The target was the SseB protein N-terminal domain-containing protein from Actinomycetes.

Target sequence: MSSASVPTMFSVGEQAAVRGAFELADYVGELNMLPLDSGDEVCFVLAQADLLSLTGDIRVLEQVLQQVVGRKVWVLASVDGETVPFG

Starting minibinder: DAIEAYAFSILRKLFEILREPVEEEPDDEAWEALRRAGRRRLSPESREELREFSEEFAEFKEFARSQQ

Predicted starting complex, target first:
């Protein structure tokens, strides 16, 4: 009910689709989010050591996620700052 | 899990639609600059497939909600 940047902002279908997208991209690491001021954007954060598990272009993954969540999506590796787990 | 299997089948299609087709493009340096600028152009056929995906994904989301 309260606004938040954690998975409670996503429907169950959206959560499953997000996880499926990363799985299809062969990402096997922890999936975190960087909280943003606006709810109009979503930022997923990957562990830097796990970037080598990704296949294909990360820009395609961003576009897939954008279609899934209906908002601008960023996929970043290693950020300085507090992240929260996805899911 | 039915939700995961359904999501997988739909997302596979989406990855195929959005995968940038790099056919026999000529110069690598010029092409790389366009890609770094984030220029992604979809063919009219791919845009139609994306519209169909949006309808299918809405059905998937309703299915997933019904399974809660």

All structures and binding effects described here were predicted by computer, not measured.

The first candidate changed F to H at binder position 60, in helix 3, where the phenylalanine rested against target G13. The variant complex was predicted to bind far less tightly than the baseline, the starting design. No reliable pose emerged. Glycine leaves the target's backbone exposed, and a nonpolar ring probably covered it better than a polar one.

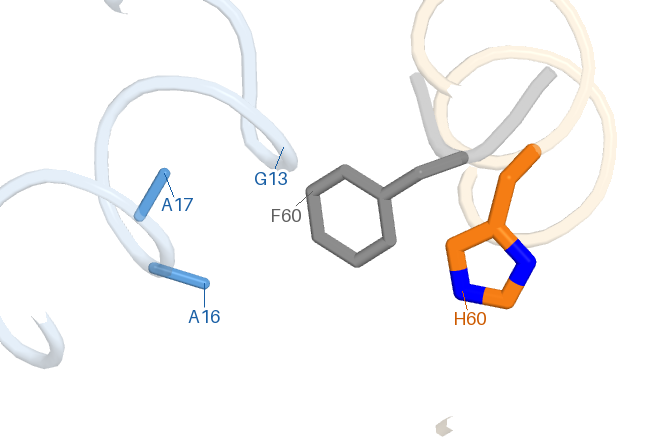
F to H at position 60 with target G13, A16 and A17; the old side chain is gray, the new one orange and the target blue. Dashes in these pictures mark polar contacts in a single prediction; a bond that most other predictions lack is treated as absent in the text.

Next came F to Q at position 57, whose ring reached from helix 3 to target A17 and V68. Predicted binding was much weaker. The variant could not be placed with confidence, which suggests that these two nonpolar residues needed a large hydrophobic partner.

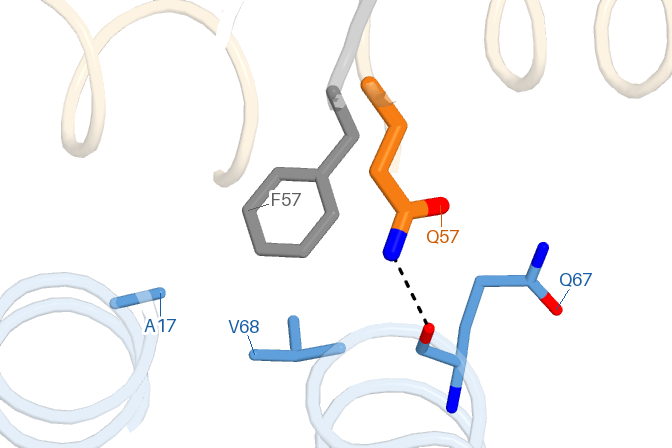
F to Q at position 57 with target A17, Q67 and V68.

The mutation R to L at position 40 replaced a loop arginine that had no consistent contact with the target. Predicted affinity improved, and this candidate became the baseline. The leucine lay against target Q63, while binder D28 gained a salt bridge to target R59 and binder R35 a backbone hydrogen bond to target K72. A compact nonpolar side chain may have settled the loop and the neighboring helix against the target.

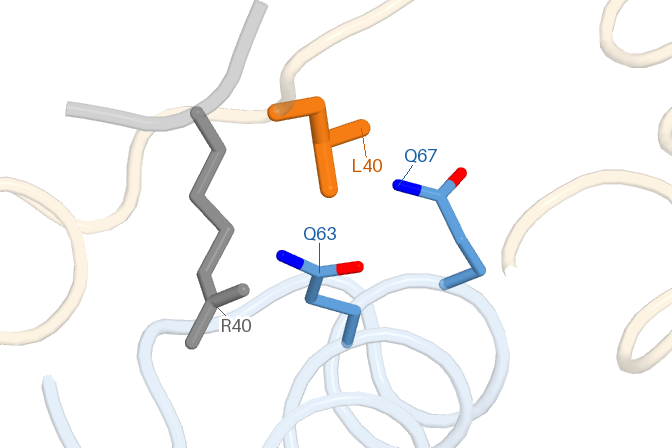
R to L at position 40 with target Q63 and Q67.

In helix 2, R to E at position 36 reversed the charge of a residue lying against target W74. The complex seemed more loosely bound in the prediction. The glutamate found no lasting partner, and the binder also lost its salt bridge to target R59 and the contact of R35 with target E62. Arginine can lie favorably along an aromatic ring, which a shorter, negative side chain probably could not.

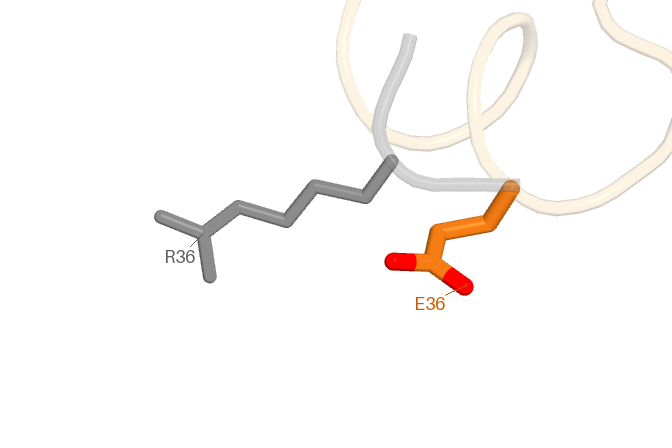
R to E at position 36, with no target residue near enough to draw.

The mutation E to I at position 25 altered a loop residue with no steady hold on the target. This binder was computed to bind far more weakly than the baseline. The isoleucine also stayed clear of the target, and binder R19 lost contact with target V60. The contacts did not explain so large a drop.

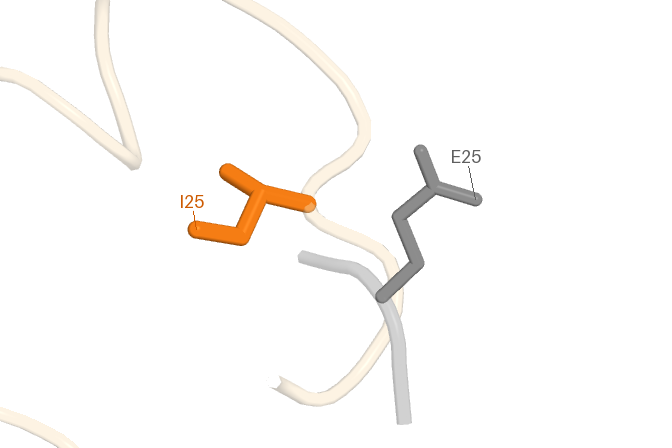
E to I at position 25, with no target residue near enough to draw.

Helix 1 was changed by A to N at position 7, where the alanine grazed target A16 and A17. The binder was expected to attach much less firmly. The asparagine made no stable contact, and helix 3 rearranged its contacts: F57 traded target A17 for Q67, L50 left target Q67, and A64 and R65 reached target S11 and E14. The salt bridge to target R59 also disappeared. The larger side chain may have disturbed a close fit.

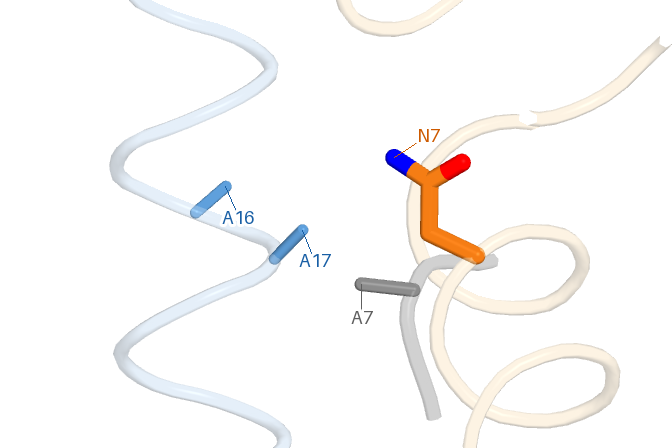
A to N at position 7 with target A16 and A17.

Another candidate put an aromatic ring at that lightly touching site, with A to Y at position 7. The modelled complex bound far less tightly than the baseline and had no dependable pose. Together with the asparagine result, this suggested little room beside the two target alanines.

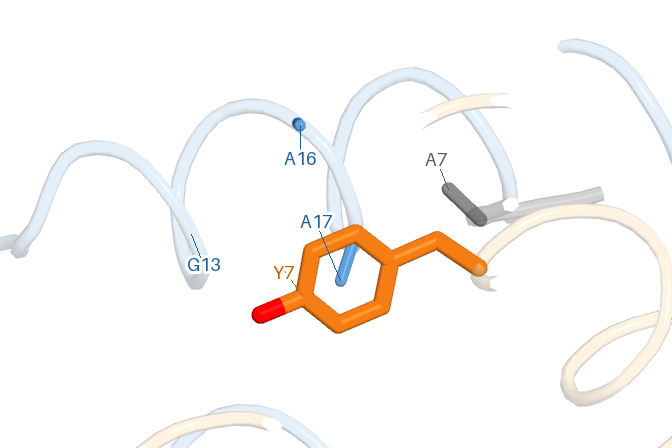
A to Y at position 7 with target G13, A16 and A17.

Further along helix 1, L to M at position 18 replaced a leucine that met target Q63 and V64. Predicted binding was stronger, and the mutation joined L40 in the baseline. The methionine kept both contacts and added target Q67. Its longer, flexible chain probably followed the target helix more closely while remaining nonpolar.

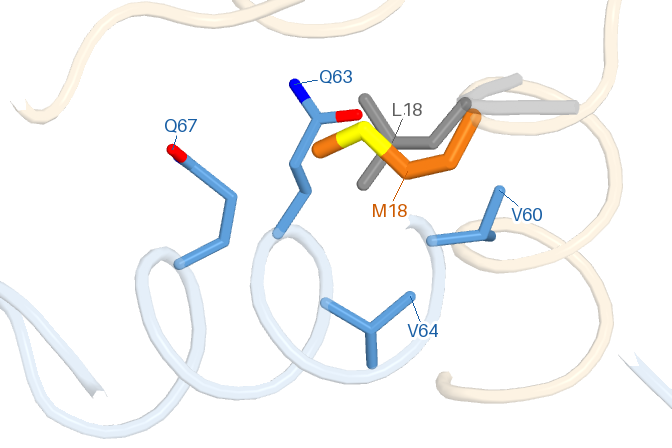
L to M at position 18 with target V60, Q63, V64 and Q67.

The mutation W to Y at position 31 replaced a helix 2 tryptophan that leaned on target R59 and Q63. Predicted affinity was severely compromised. The tyrosine held neither residue, perhaps because it could not match the broad face of tryptophan's double ring.

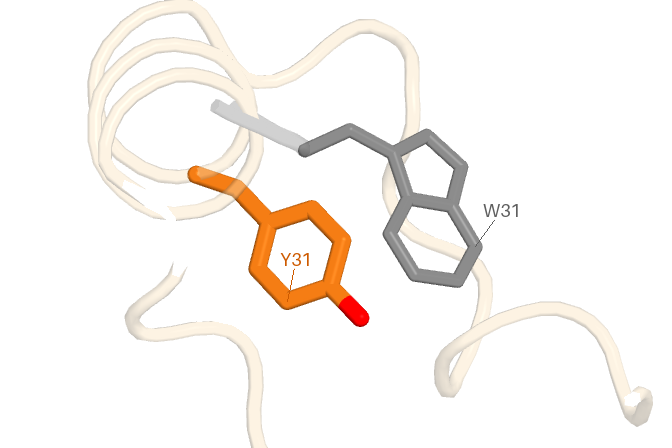
W to Y at position 31, with no target residue near enough to draw.

With F to R at position 8, a charge replaced the helix 1 ring that covered target G20, E23 and L24. The modelled complex seemed much more loosely bound. The arginine still touched G20 and L24 and formed a salt bridge with E23, while binder G38 lost a backbone hydrogen bond to target Q66. An exposed ion pair apparently could not repay the loss of aromatic packing.

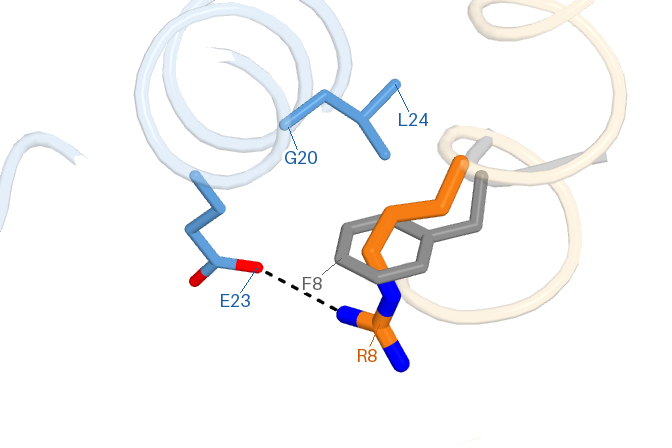
F to R at position 8 with target G20, E23 and L24.

At the binder's C-terminus, Q to R at position 68 replaced a residue touching target V12. This binder was predicted to bind about as strongly as the baseline, and the mutation was not kept. The arginine let go of V12, while binder R41 gained a backbone hydrogen bond to target Q63. The terminal contact probably contributed little.

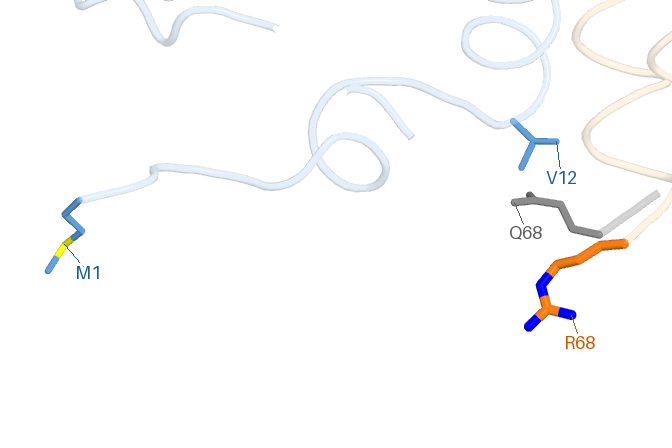
Q to R at position 68 with target M1 and V12.

The next candidate carried L to Q at position 11, where the helix 1 leucine sat against target A17, G20 and A21. It was expected to attach far less firmly. No convincing pose was found. This patch offered no polar side chains, so a buried amide would likely have lacked hydrogen-bond partners.

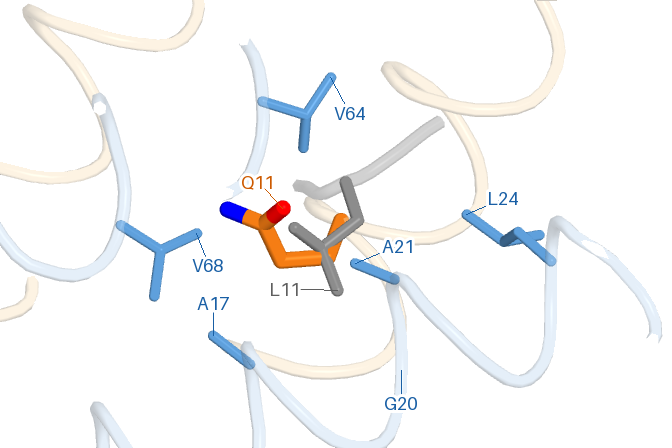
L to Q at position 11 with target A17, G20, A21, L24, V64 and V68.

In the loop after helix 2, R to N at position 39 replaced an arginine that only brushed target Q63. The complex was computed to bind much less tightly than the baseline. The asparagine skimmed target Q63 and Q67, but binder D28, R35 and G38 lost their links to target R59, E62 and Q66, respectively. The effect may therefore have been indirect, through the positioning of the loop and helix.

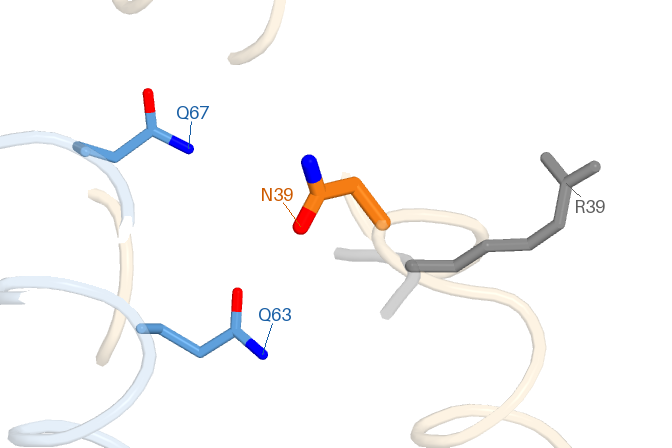
R to N at position 39 with target Q63 and Q67.

The mutation W to F at position 31 again replaced the tryptophan beside target R59 and Q63. Predicted binding was far weaker. Like tyrosine, phenylalanine made no persistent contact, and binder R35 also parted from target E62. Aromatic character alone seemed insufficient here.

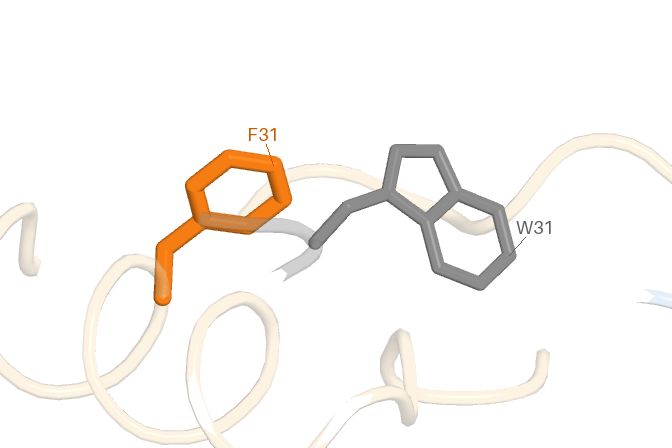
W to F at position 31, with no target residue near enough to draw.

In helix 3, F to P at position 57 removed the ring facing target A17 and V68. Predicted affinity fell sharply, and no pose could be trusted. As with glutamine, the large hydrophobic surface was gone, and proline may also have distorted the helix.

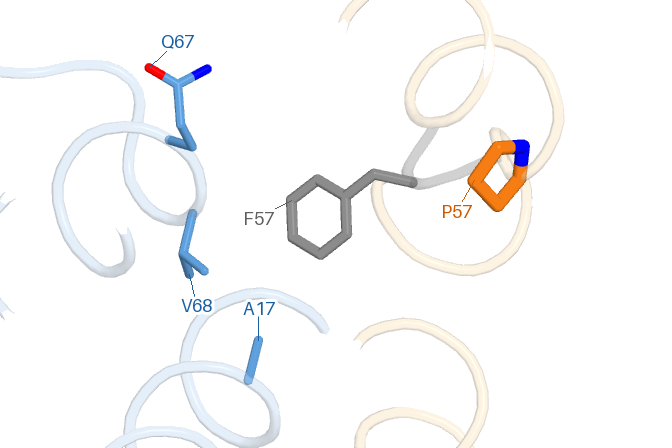
F to P at position 57 with target A17, Q67 and V68.

With W to E at position 31, an acid replaced the ring that lay on target R59 and Q63. The predicted complex seemed far more loosely bound. The glutamate hardly reached R59 despite their opposite charges. Binder D28 lost its salt bridge to that arginine, and binder R35 lost target E62 and W74. All three replacements pointed to a need for tryptophan's size and shape.

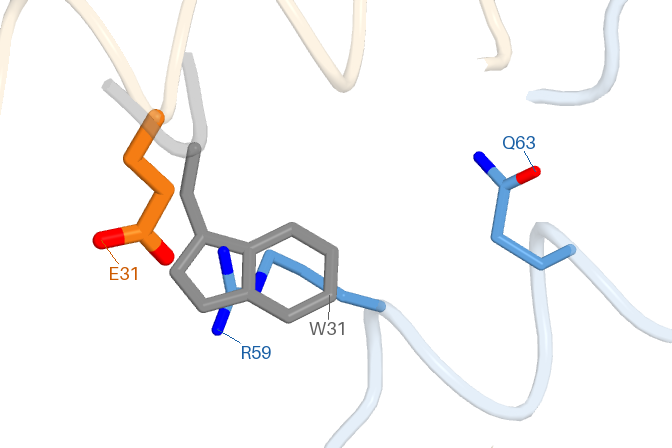
W to E at position 31 with target R59 and Q63.

The mutation A to P at position 37 changed a helix 2 residue in faint contact with target K72. This binder was modelled to bind much more weakly than the baseline. The proline met target W74, but binder D28 and W31 lost target R59, and binder R35 lost target E62. Proline cannot donate a backbone hydrogen bond and may have bent the helix out of position.

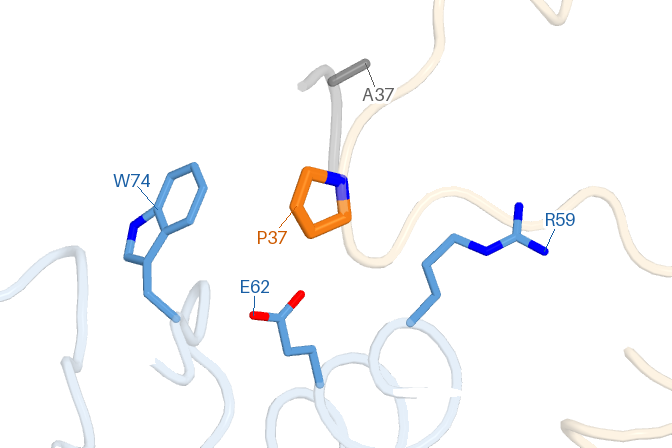
A to P at position 37 with target R59, E62 and W74.

In helix 1, F to L at position 15 shrank a residue spanning target A21, L24, V60 and V64. The binder was expected to attach about as firmly, and the baseline stayed unchanged. The leucine only grazed V60 and V64. Binder M18 lost target Q67, and binder R41 gained a backbone hydrogen bond to target Q63. The contacts did not clearly explain why so much packing could be spared.

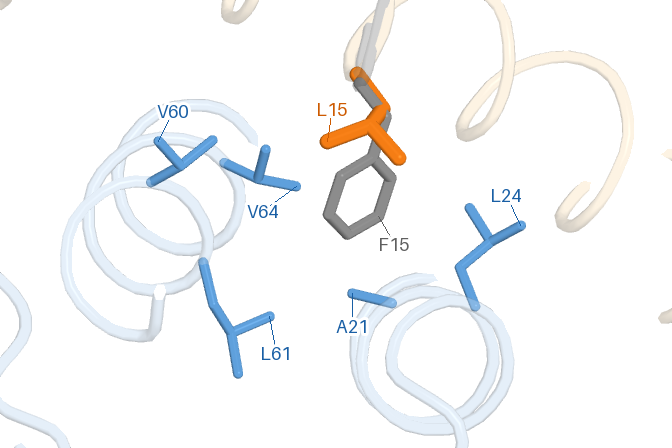
F to L at position 15 with target A21, L24, V60, L61 and V64.

The mutation L to V at position 11 shortened the side chain facing target A17, G20 and A21. The complex was predicted to bind more tightly than the baseline, and the mutation was kept. The valine retained A17 and A21 and exchanged G20 for L24. Binder W31 gained target V60 and binder R41 a backbone hydrogen bond to target Q63, although binder M18 lost target Q67. Unlike glutamine, valine kept the site nonpolar, and its smaller size may have let the helices sit closer.

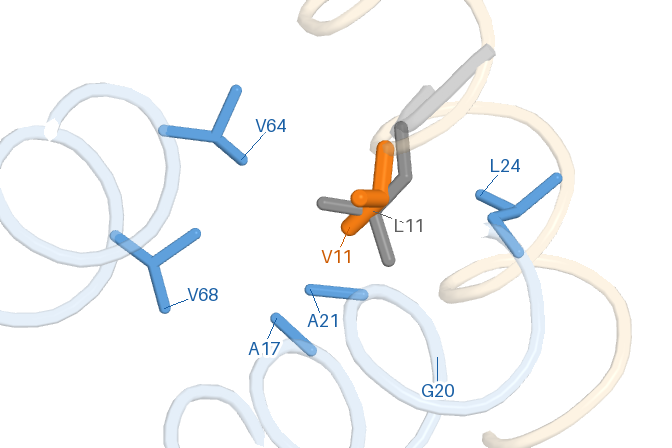
L to V at position 11 with target A17, G20, A21, L24, V64 and V68.

The best design thus combined R to L at position 40, L to M at position 18 and L to V at position 11. It was predicted to bind far better than the starting design, with a confidently modelled interface.

Final sequence: DAIEAYAFSIVRKLFEIMREPVEEEPDDEAWEALRRAGRLRLSPESREELREFSEEFAEFKEFARSQQ

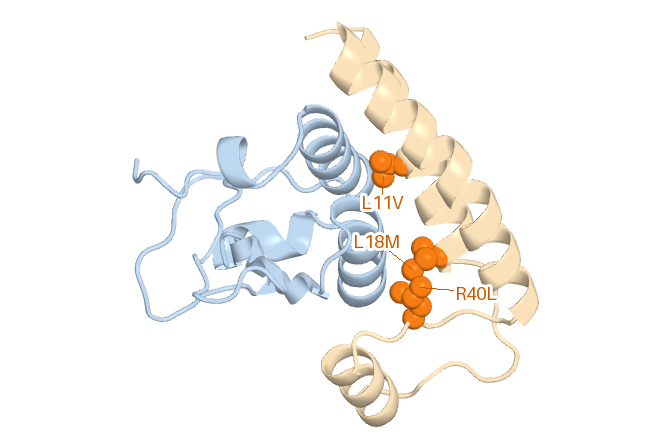
The final complex, with the target pale blue, the binder pale orange and the side chains that differ from the start as orange spheres.

For this target, the predictions favored nonpolar side chains of well-matched size along the helical face that included target G13, A17, A21, L24, V64 and V68. On the binder, that meant phenylalanine at 8, 57 and 60, alanine at 7, valine at 11 and methionine at 18, with either phenylalanine or leucine at 15. A second patch, around target R59, E62, Q63 and W74, favored binder W31, R36 and L40, supported by salt bridges from binder D28 and R35 and by backbone hydrogen bonds from the adjoining loop.

The predictions argued against polar or charged residues in the hydrophobic patch, extra bulk at binder position 7, smaller residues at 31 and proline in the helices. They also favored keeping binder E25 and R39, which mattered far more than their sparse contacts suggested.